Substitutions in a minibinder against a Bacillaceae glyoxalase-family protein

The starting design was a helical minibinder of 92 residues, set against the strands and loops of a glyoxalase/fosfomycin resistance/dioxygenase domain-containing protein from Bacillaceae. All structures and binding outcomes described here were predicted by computer, not measured.

Target sequence: MKTLNIHHVGFEVKSQELTRFIYEKYLGFRTEQYMELEGEKIVFLVNDRLRIELIENGRIDEKGLYEAHICFETDCLQILNEKDVSILEGPIRMGNGWTIVFIEGNNGERIELLKRI

Starting binder sequence: NEELEELKRLFEEARKNFRDVFQKLQNAEVYDDKAYYLYRKLIRISNRAIEMIESGRGTVEEFEKDFKEVKEKGEKLKELIEALIKRKEEEQ

In silico complex, binder last:
Amino acid sequence: MKTLNIHHVGFEVKSQELTRFIYEKYLGFRTEQYMELEGEKIVFLVNDRLRIELIENGRIDEKGLYEAHICFETDCLQILNEKDVSILEGPIRMGNGWTIVFIEGNNGERIELLKRI
Amino acid sequence: NEELEELKRLFEEARKNFRDVFQKLQNAEVYDDKAYYLYRKLIRISNRAIEMIESGRGTVEEFEKDFKEVKEKGEKLKELIEALIKRKEEEQ
């Protein structure tokens, strides 16, 4: 694996509008992209160094659980051939030429790998 | 608990159906961000419910709400994917 960079950190949140307030007002983030699915928003916030994905889930407080994932940008997906790597989902090709895969860490954490080309 | 095991089976069946229908989109080489994110959400809800049931956490009522959402949005995912594939075929 020749290069590995953080692409974003993702969070499920109850309200992206409430969550983004501090990031935009005090931490220098701006909206990079958003979309709305069934009244819930998915928002990417960026500043000069960082990208955050906010995934709205109106029922998150009912469960008392927050799910997060880290997305790494890589130029190589050969890790998928390793016998001790558990693939949760993918590979999935995206319209911008990206390929993504979700793998499971040994503690059950969700790790996303993104290959742009 | 029989109710929890039946819910787990239902989530597993739904997850398989979402994977099958999304694979049709991938095979058609049609790429759509909304379909991707809706698919991703449905997979996450299903996986989370299965994991919680297996670990003895949560309640039947919570999982029934989750499954209702999975059914409703799953129908929308299928409709979206069918429309996207039909549009691609008409453009060819």
């Amino acid at each position: 694996m020749k290069t590995l960079n953080i692409h974003h950190v993702g969070f499920e949140v109850k309200s992206q509008e409430l969550t983004r307030f501090i990031y935009e007002k005090y931490l220098g983030f701006r909206t990079e992209q958003y979309m709305e699915l069934e009244g819930e928003k998915i928002v990417f916030l960026v500043n000069d160094r960082l990208r955050i994905e906010l995934i709205e889930n109106g029922r998150i407080d009912e469960k008392g659980l927050y799910e997060a994932h880290i997305c790494f940008e890589t130029d190589c997906l050969q890790i998928l051939n390793e016998k001790d790597v558990s693939i949760l989902e993918g590979p999935i090709r995206m319209g911008n030429g990206w390929t993504i895969v979700f793998i499971e860490g040994n503690n059950g954490e969700r790790i996303e790998l993104l290959k742009r080309i | 608990n029989e109710e929890l095991e039946e819910l787990k089976r239902l989530f597993e069946e739904a997850r398989k159906n979402f994977r099958d229908v999304f694979q049709k989109l991938q095979n058609a080489e049609v790429y759509d961000d909304k379909a991707y994110y809706l698919y991703r959400k449905l997979i996450r809800i299903s996986n989370r419910a299965i994991e919680m049931i297996e670990s003895g956490r949560g309640t039947v009522e919570e999982f029934e709400k989750d499954f209702k959402e999975v059914k409703e949005k799953g129908e929308k995912l299928k409709e979206l994917i069918e429309a996207l594939i039909k549009r691609k075929e008409e453009e060819q």

The binder's second helix lay across the target's strands, with Tyr36 against target Ile92, Met94 and Ile100, and Tyr37 against target Met35 and Ile42. Arg40, Lys41, Arg44 and Arg48 paired with target glutamates. The first helix reached the segment from target Leu88 to Arg93, and the third met target Glu38 and Arg59. Throughout, residues belong to the binder unless assigned to the target.

1. Provided p.Arg40Met was present, the binder's hold was predicted to tighten. In the second helix, Arg40 had formed a salt bridge with target Glu53 and leaned on target Phe102. Methionine gave up the bridge, kept Phe102 and added target Glu89, which Ile43 now also touched. A flexible, uncharged chain probably suited this aromatic neighbourhood better than a charge that is costly to strip of water. The variant became the running best.

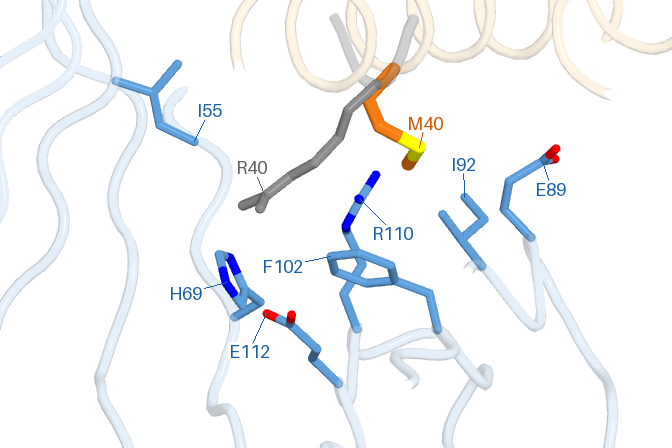
The p.Arg40Met site, with the old side chain in gray, the new one in orange and target residues, including Glu89 and Phe102, in blue. Dashes in these pictures mark polar contacts in a single prediction; the description keeps to bonds found in a majority of the models.

2. Judged against the running best, the p.Gln26Met and p.Tyr36Leu variant had a far looser predicted hold. Gln26, in the first helix, had hydrogen-bonded to the backbone of target Arg93, while Tyr36 covered target Ile92, Met94 and Ile100. No reliable pose emerged. Methionine lacks the amide and leucine covers less surface, so either could have been responsible.

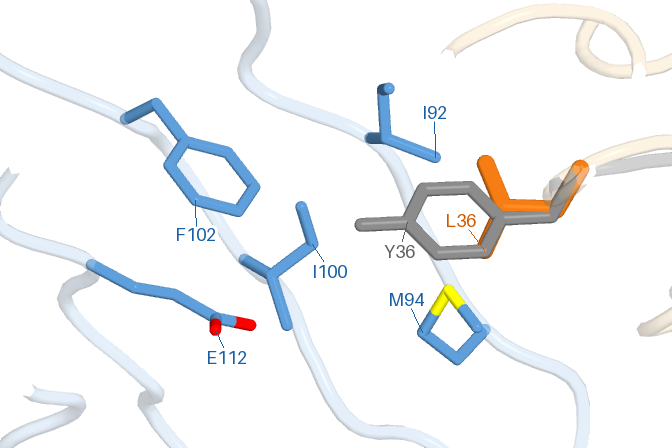
The p.Tyr36Leu substitution, laid onto the earlier pose, near target Ile92, Met94 and Ile100.

3. When the binder underwent p.Asp33Pro and p.Arg44Leu, its complex was predicted to form far less readily. Asp33 had touched target Met35, and Arg44 had formed salt bridges with target Glu12 and Glu67. The variant could not be placed with confidence. Leucine cannot pair with those acids, and proline may have disturbed the start of the second helix.

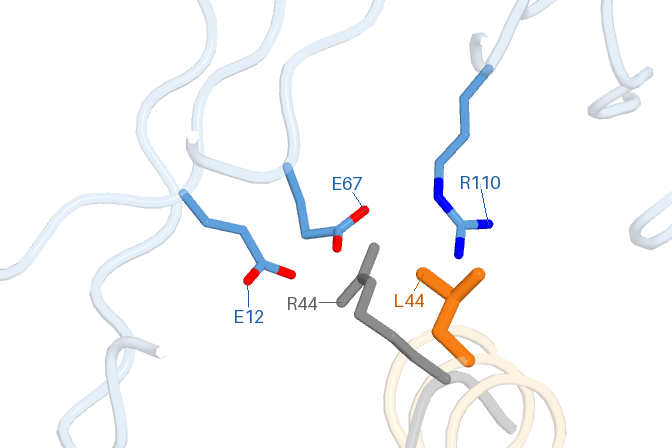
The p.Arg44Leu site with target Glu12, Glu67 and Arg110.

4. The sequence containing p.Lys41Tyr and p.Arg44Asp was predicted to bind far more loosely. It removed the positive charges that had paired with target Glu40, Glu12 and Glu67, and its pose was uncertain. Aspartate may have been repelled where arginine had been attracted, although the bulky tyrosine could also have interfered.

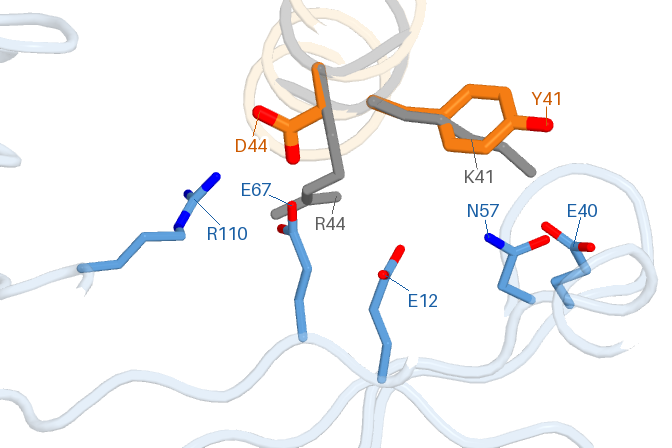
The p.Lys41Tyr and p.Arg44Asp substitutions, laid onto the earlier pose, near target Glu12, Glu40 and Glu67.

5. With p.Gln26Ser and p.Lys76Ala, predicted binding came out far weaker than for the running best. No dependable arrangement was found. Serine was probably too short to replace glutamine against target Ile92 and Arg93, and alanine could not keep the third helix's salt bridge from Lys76 to target Glu38.

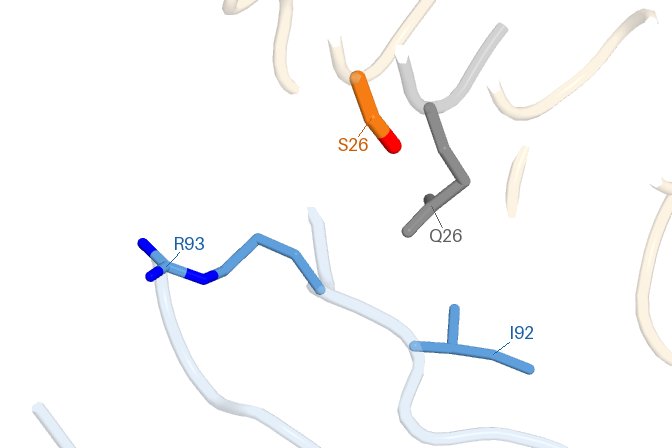
The p.Gln26Ser site with target Ile92 and Arg93.

6. Provided p.Gln26Val and p.Arg48Phe were present, the hold was predicted to loosen greatly. Arg48 had rested on target Leu65, and the new side chains had no trustworthy placement. Every replacement of Gln26 had now fared badly, suggesting that its backbone hydrogen bond mattered, but each had come with a second substitution.

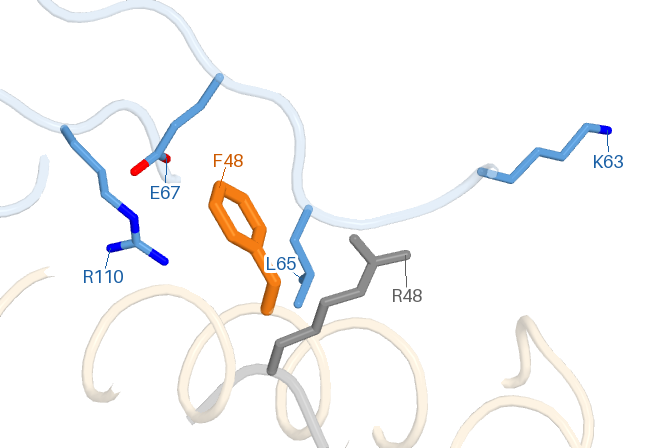
The p.Arg48Phe site with target Lys63, Leu65 and Glu67.

7. Judged against the running best, the p.Tyr39Ile variant's predicted hold was far looser. Tyr39, in the second helix, had both lain against target Glu89 and hydrogen-bonded to it. This substitution alone left the pose unresolved. Isoleucine has neither the hydroxyl nor the reach of tyrosine, which suggested that hydrophobicity was not enough here.

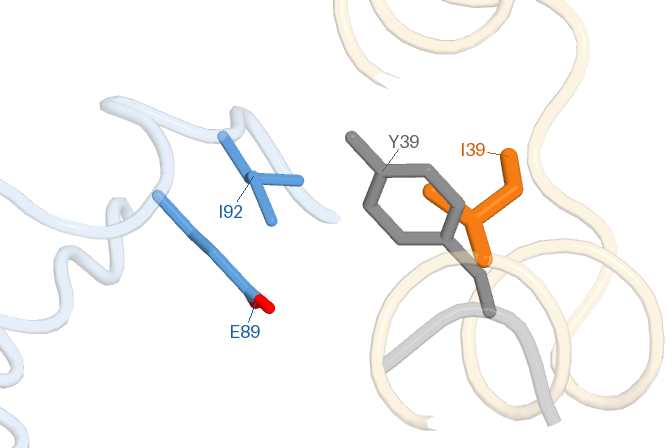
The p.Tyr39Ile site with target Glu89 and Ile92.

8. When the binder underwent p.Met40Tyr and p.Lys41Ser, the complex was predicted to form much less readily. Tyr40 kept target Phe102 but exchanged target Glu89 for Ile55. Ser41 replaced the salt bridge to target Glu40 with a hydrogen bond. Elsewhere, Tyr31 lost target Gly95 and Glu51 approached the like-charged target Glu67. The rigid ring may have shifted the helix, though its effect was not isolated.

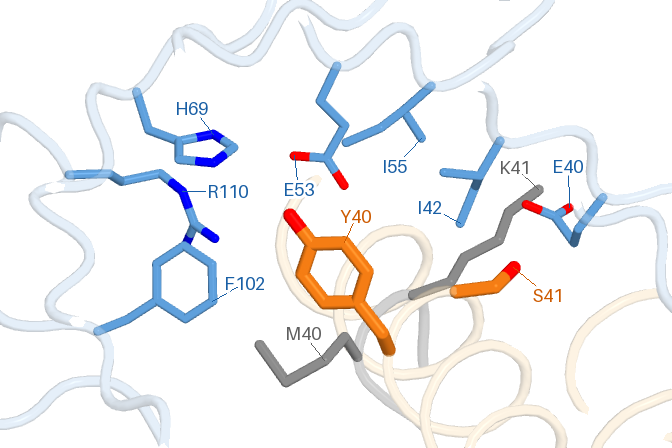
The p.Met40Tyr and p.Lys41Ser sites with target Glu40, Ile55 and Phe102.

9. The sequence containing p.Tyr31Val and p.Glu69Leu bound far more loosely in the prediction. Tyr31, in the loop before the second helix, had covered target Arg93, Met94 and Gly95, and Glu69 had paired with target Arg59. The variant had no convincing pose. Lost ring surface, lost charge or both could account for this.

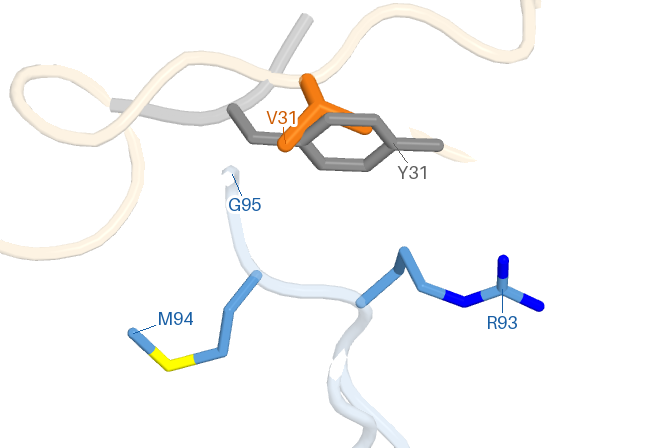
The p.Tyr31Val site with target Arg93, Met94 and Gly95.

10. With p.Leu38Phe and p.Met52Leu, predicted binding came out stronger than for the running best. Phenylalanine touched target Leu37, as leucine had, and neither residue at position 52 made persistent contact. Glu51 gained a salt bridge to target Arg110 and Lys73 one to target Glu38, while Arg44 lost its bridge to target Glu12. The contacts at the substituted positions did not explain the gain. Both substitutions were carried forward.

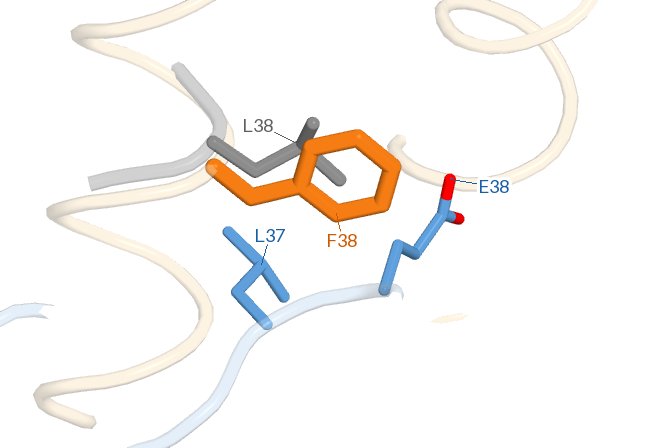
The p.Leu38Phe site with target Leu37 and Glu38.

11. Provided p.Tyr37Met was present, the hold was predicted to loosen sharply. Methionine kept tyrosine's contacts with target Met35 and Ile42 and added target Leu37, but lost the hydrogen bond to target Glu53. Neighbouring Asp33 and Lys34 slipped away from target Met35. The broad ring, its hydroxyl or both probably helped seat this end of the helix.

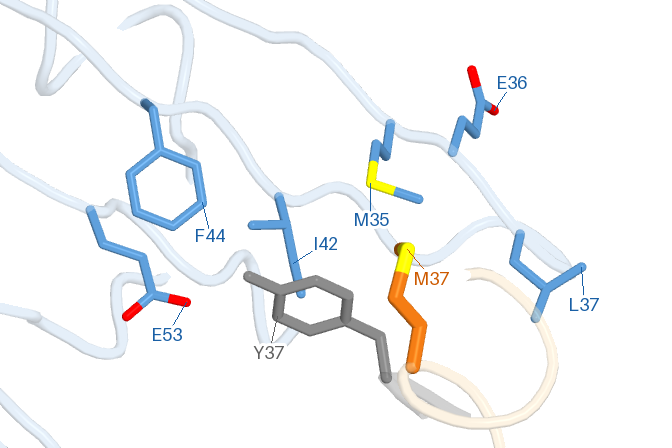
The p.Tyr37Met site with target Met35, Leu37, Ile42 and Glu53.

12. Judged against the running best, the p.Phe38Leu and p.Met40Arg variant's predicted hold was looser. Both substitutions restored starting residues. Leu38 still touched target Leu37. Arg40 regained its bridge to target Glu53 and hydrogen-bonded to target His69, but sat near the positive target Arg110. Repulsion may have offset these polar contacts, in keeping with the first variant, although position 38 could also have contributed.

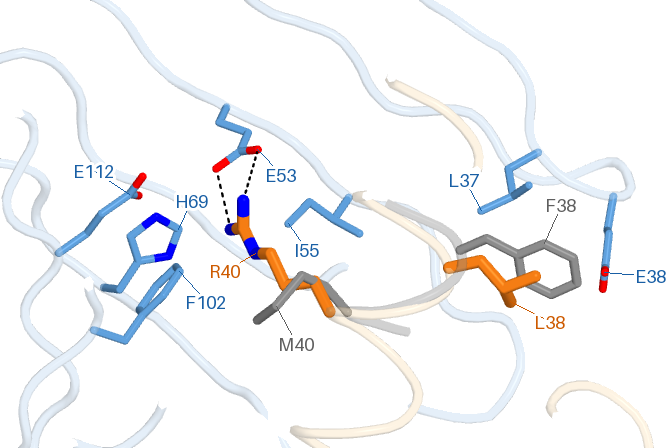
The p.Phe38Leu and p.Met40Arg sites with target Leu37, Glu53, His69 and Phe102.

13. When the binder underwent p.Lys41Ser and p.Glu51Lys, the complex was predicted to form more readily. Ser41 rested on target Glu40 without a salt bridge, and position 51 switched its charge partner from target Arg110 to Glu67. Phe38 spread onto target Glu38 and Glu40, perhaps using room left by serine. Tyr37 gained target Phe44 and lost its hydrogen bond, suggesting that its ring mattered more than that bond. Serine's presence here also pointed to Tyr40 as the likelier problem in variant 8. This pair joined the running best.

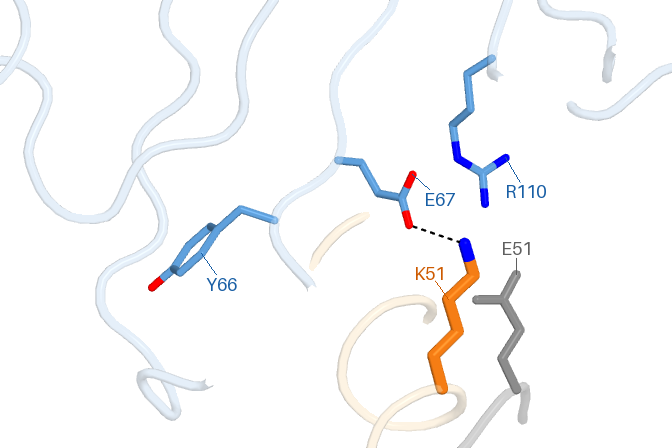
The p.Glu51Lys site with target Tyr66, Glu67 and Arg110.

14. The sequence containing p.Asp33Trp and p.Lys51Arg was predicted to bind more loosely. Trp33 left target Met35 for Met94, Trp98 and Ile100. Arg51 kept the bridge to target Glu67 but came close to target Arg110. Meanwhile Tyr37 lost target Phe44, and Phe38 and Ser41 lost target Glu40. The new hydrophobic contacts may have come at the expense of the helix's fit.

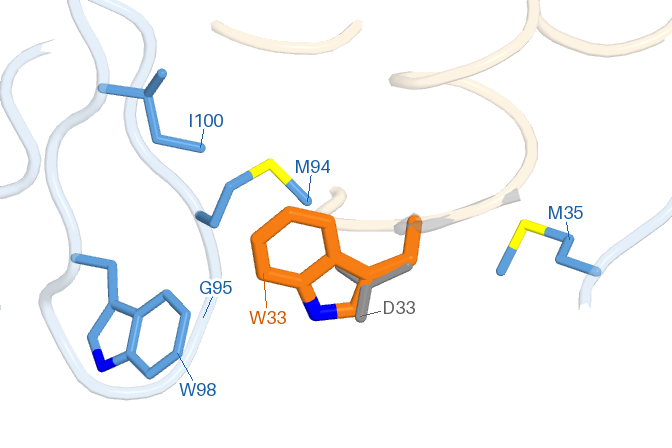
The p.Asp33Trp site with target Met35, Met94, Trp98 and Ile100.

15. With p.Arg19Leu and p.Asp66Ser, predicted binding came out far weaker than for the running best. Arg19, in the first helix, had formed a salt bridge with target Glu89, which leucine only grazed. Asp66, in the third, had rested on target Arg59, whereas serine merely brushed target Ile60. Both flanks thus lost charges complementary to the target, and either loss could have mattered.

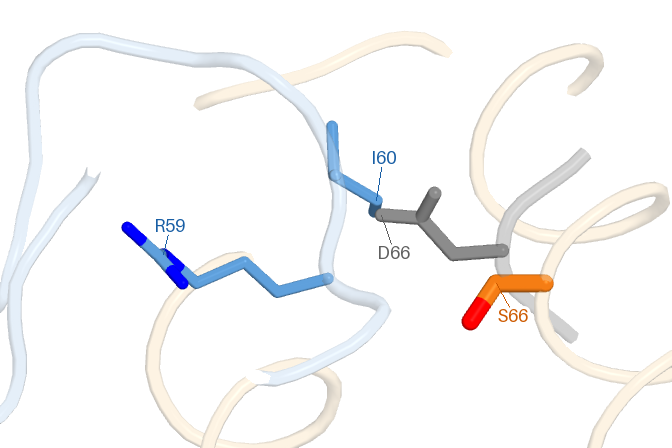
The p.Asp66Ser site with target Arg59 and Ile60.

16. Provided p.Arg44Gln and p.Arg57Glu were present, the hold was predicted to loosen. Arg44 had lain against target Ile55 and again paired with target Glu12, whereas glutamine hydrogen-bonded to target Asn57. Arg57, in the loop after the second helix, had held target Glu62, Lys63 and Leu65, but glutamate made no lasting contact. Arg48 took over the bridge to Glu12 while losing backbone hydrogen bonds to target Ile60 and Glu62, so the grip on that loop probably suffered.

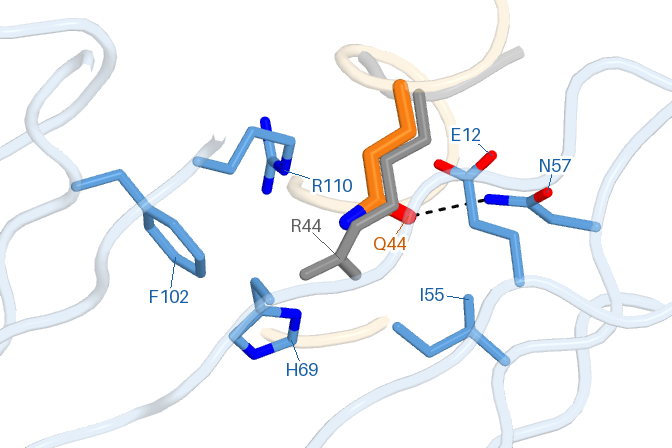
The p.Arg44Gln site with target Glu12, Ile55 and Asn57.

The best design overall was variant 13, carrying p.Leu38Phe, p.Arg40Met, p.Lys41Ser, p.Glu51Lys and p.Met52Leu. Its predicted binding was far stronger than the starting design's, and its interface was modelled with confidence. In this complex, Leu52 lay against target Ile60, Glu62 and Leu65.

Final binder sequence: NEELEELKRLFEEARKNFRDVFQKLQNAEVYDDKAYYFYMSLIRISNRAIKLIESGRGTVEEFEKDFKEVKEKGEKLKELIEALIKRKEEEQ

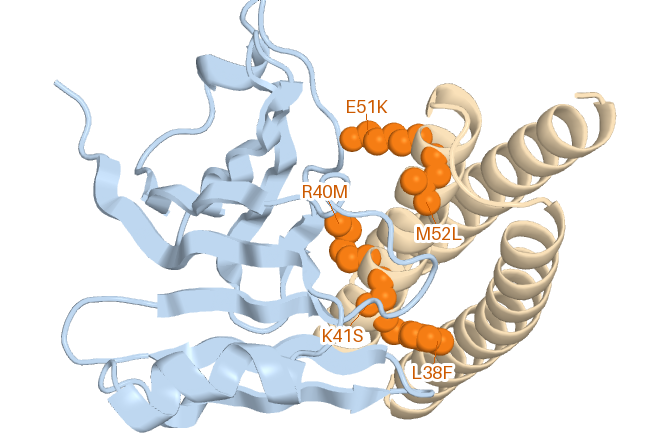
The whole final complex, with the target pale blue, the binder pale orange and the side chains that differ from the start as orange spheres.

Against this target, the predictions favor a central helix with flexible, uncharged methionine at position 40 beside target Phe102, tyrosine at 37 over target Met35, Ile42 and Phe44, and tyrosine at 39 hydrogen-bonding to target Glu89. These preferences rest on single substitutions.

Paired substitutions give less certain support for aromatic rings at 31, 36 and 38, glutamine at 26 to reach the target backbone, a small residue at 41 and leucine at 52. Around this core, the predictions favor positive side chains at 19, 44 and 51 facing target Glu89, Glu12 and Glu67, arginines at 48 and 57 along the target loop from Ile60 to Tyr66, and acids at 66 and 69 near target Arg59.

They disfavor replacing the interface tyrosines with aliphatic residues, removing the charge at 44, placing proline or tryptophan at 33, and crowding target Arg110 with arginine at 40 or 51. A new salt bridge or hydrophobic contact was not by itself a sign of stronger predicted binding.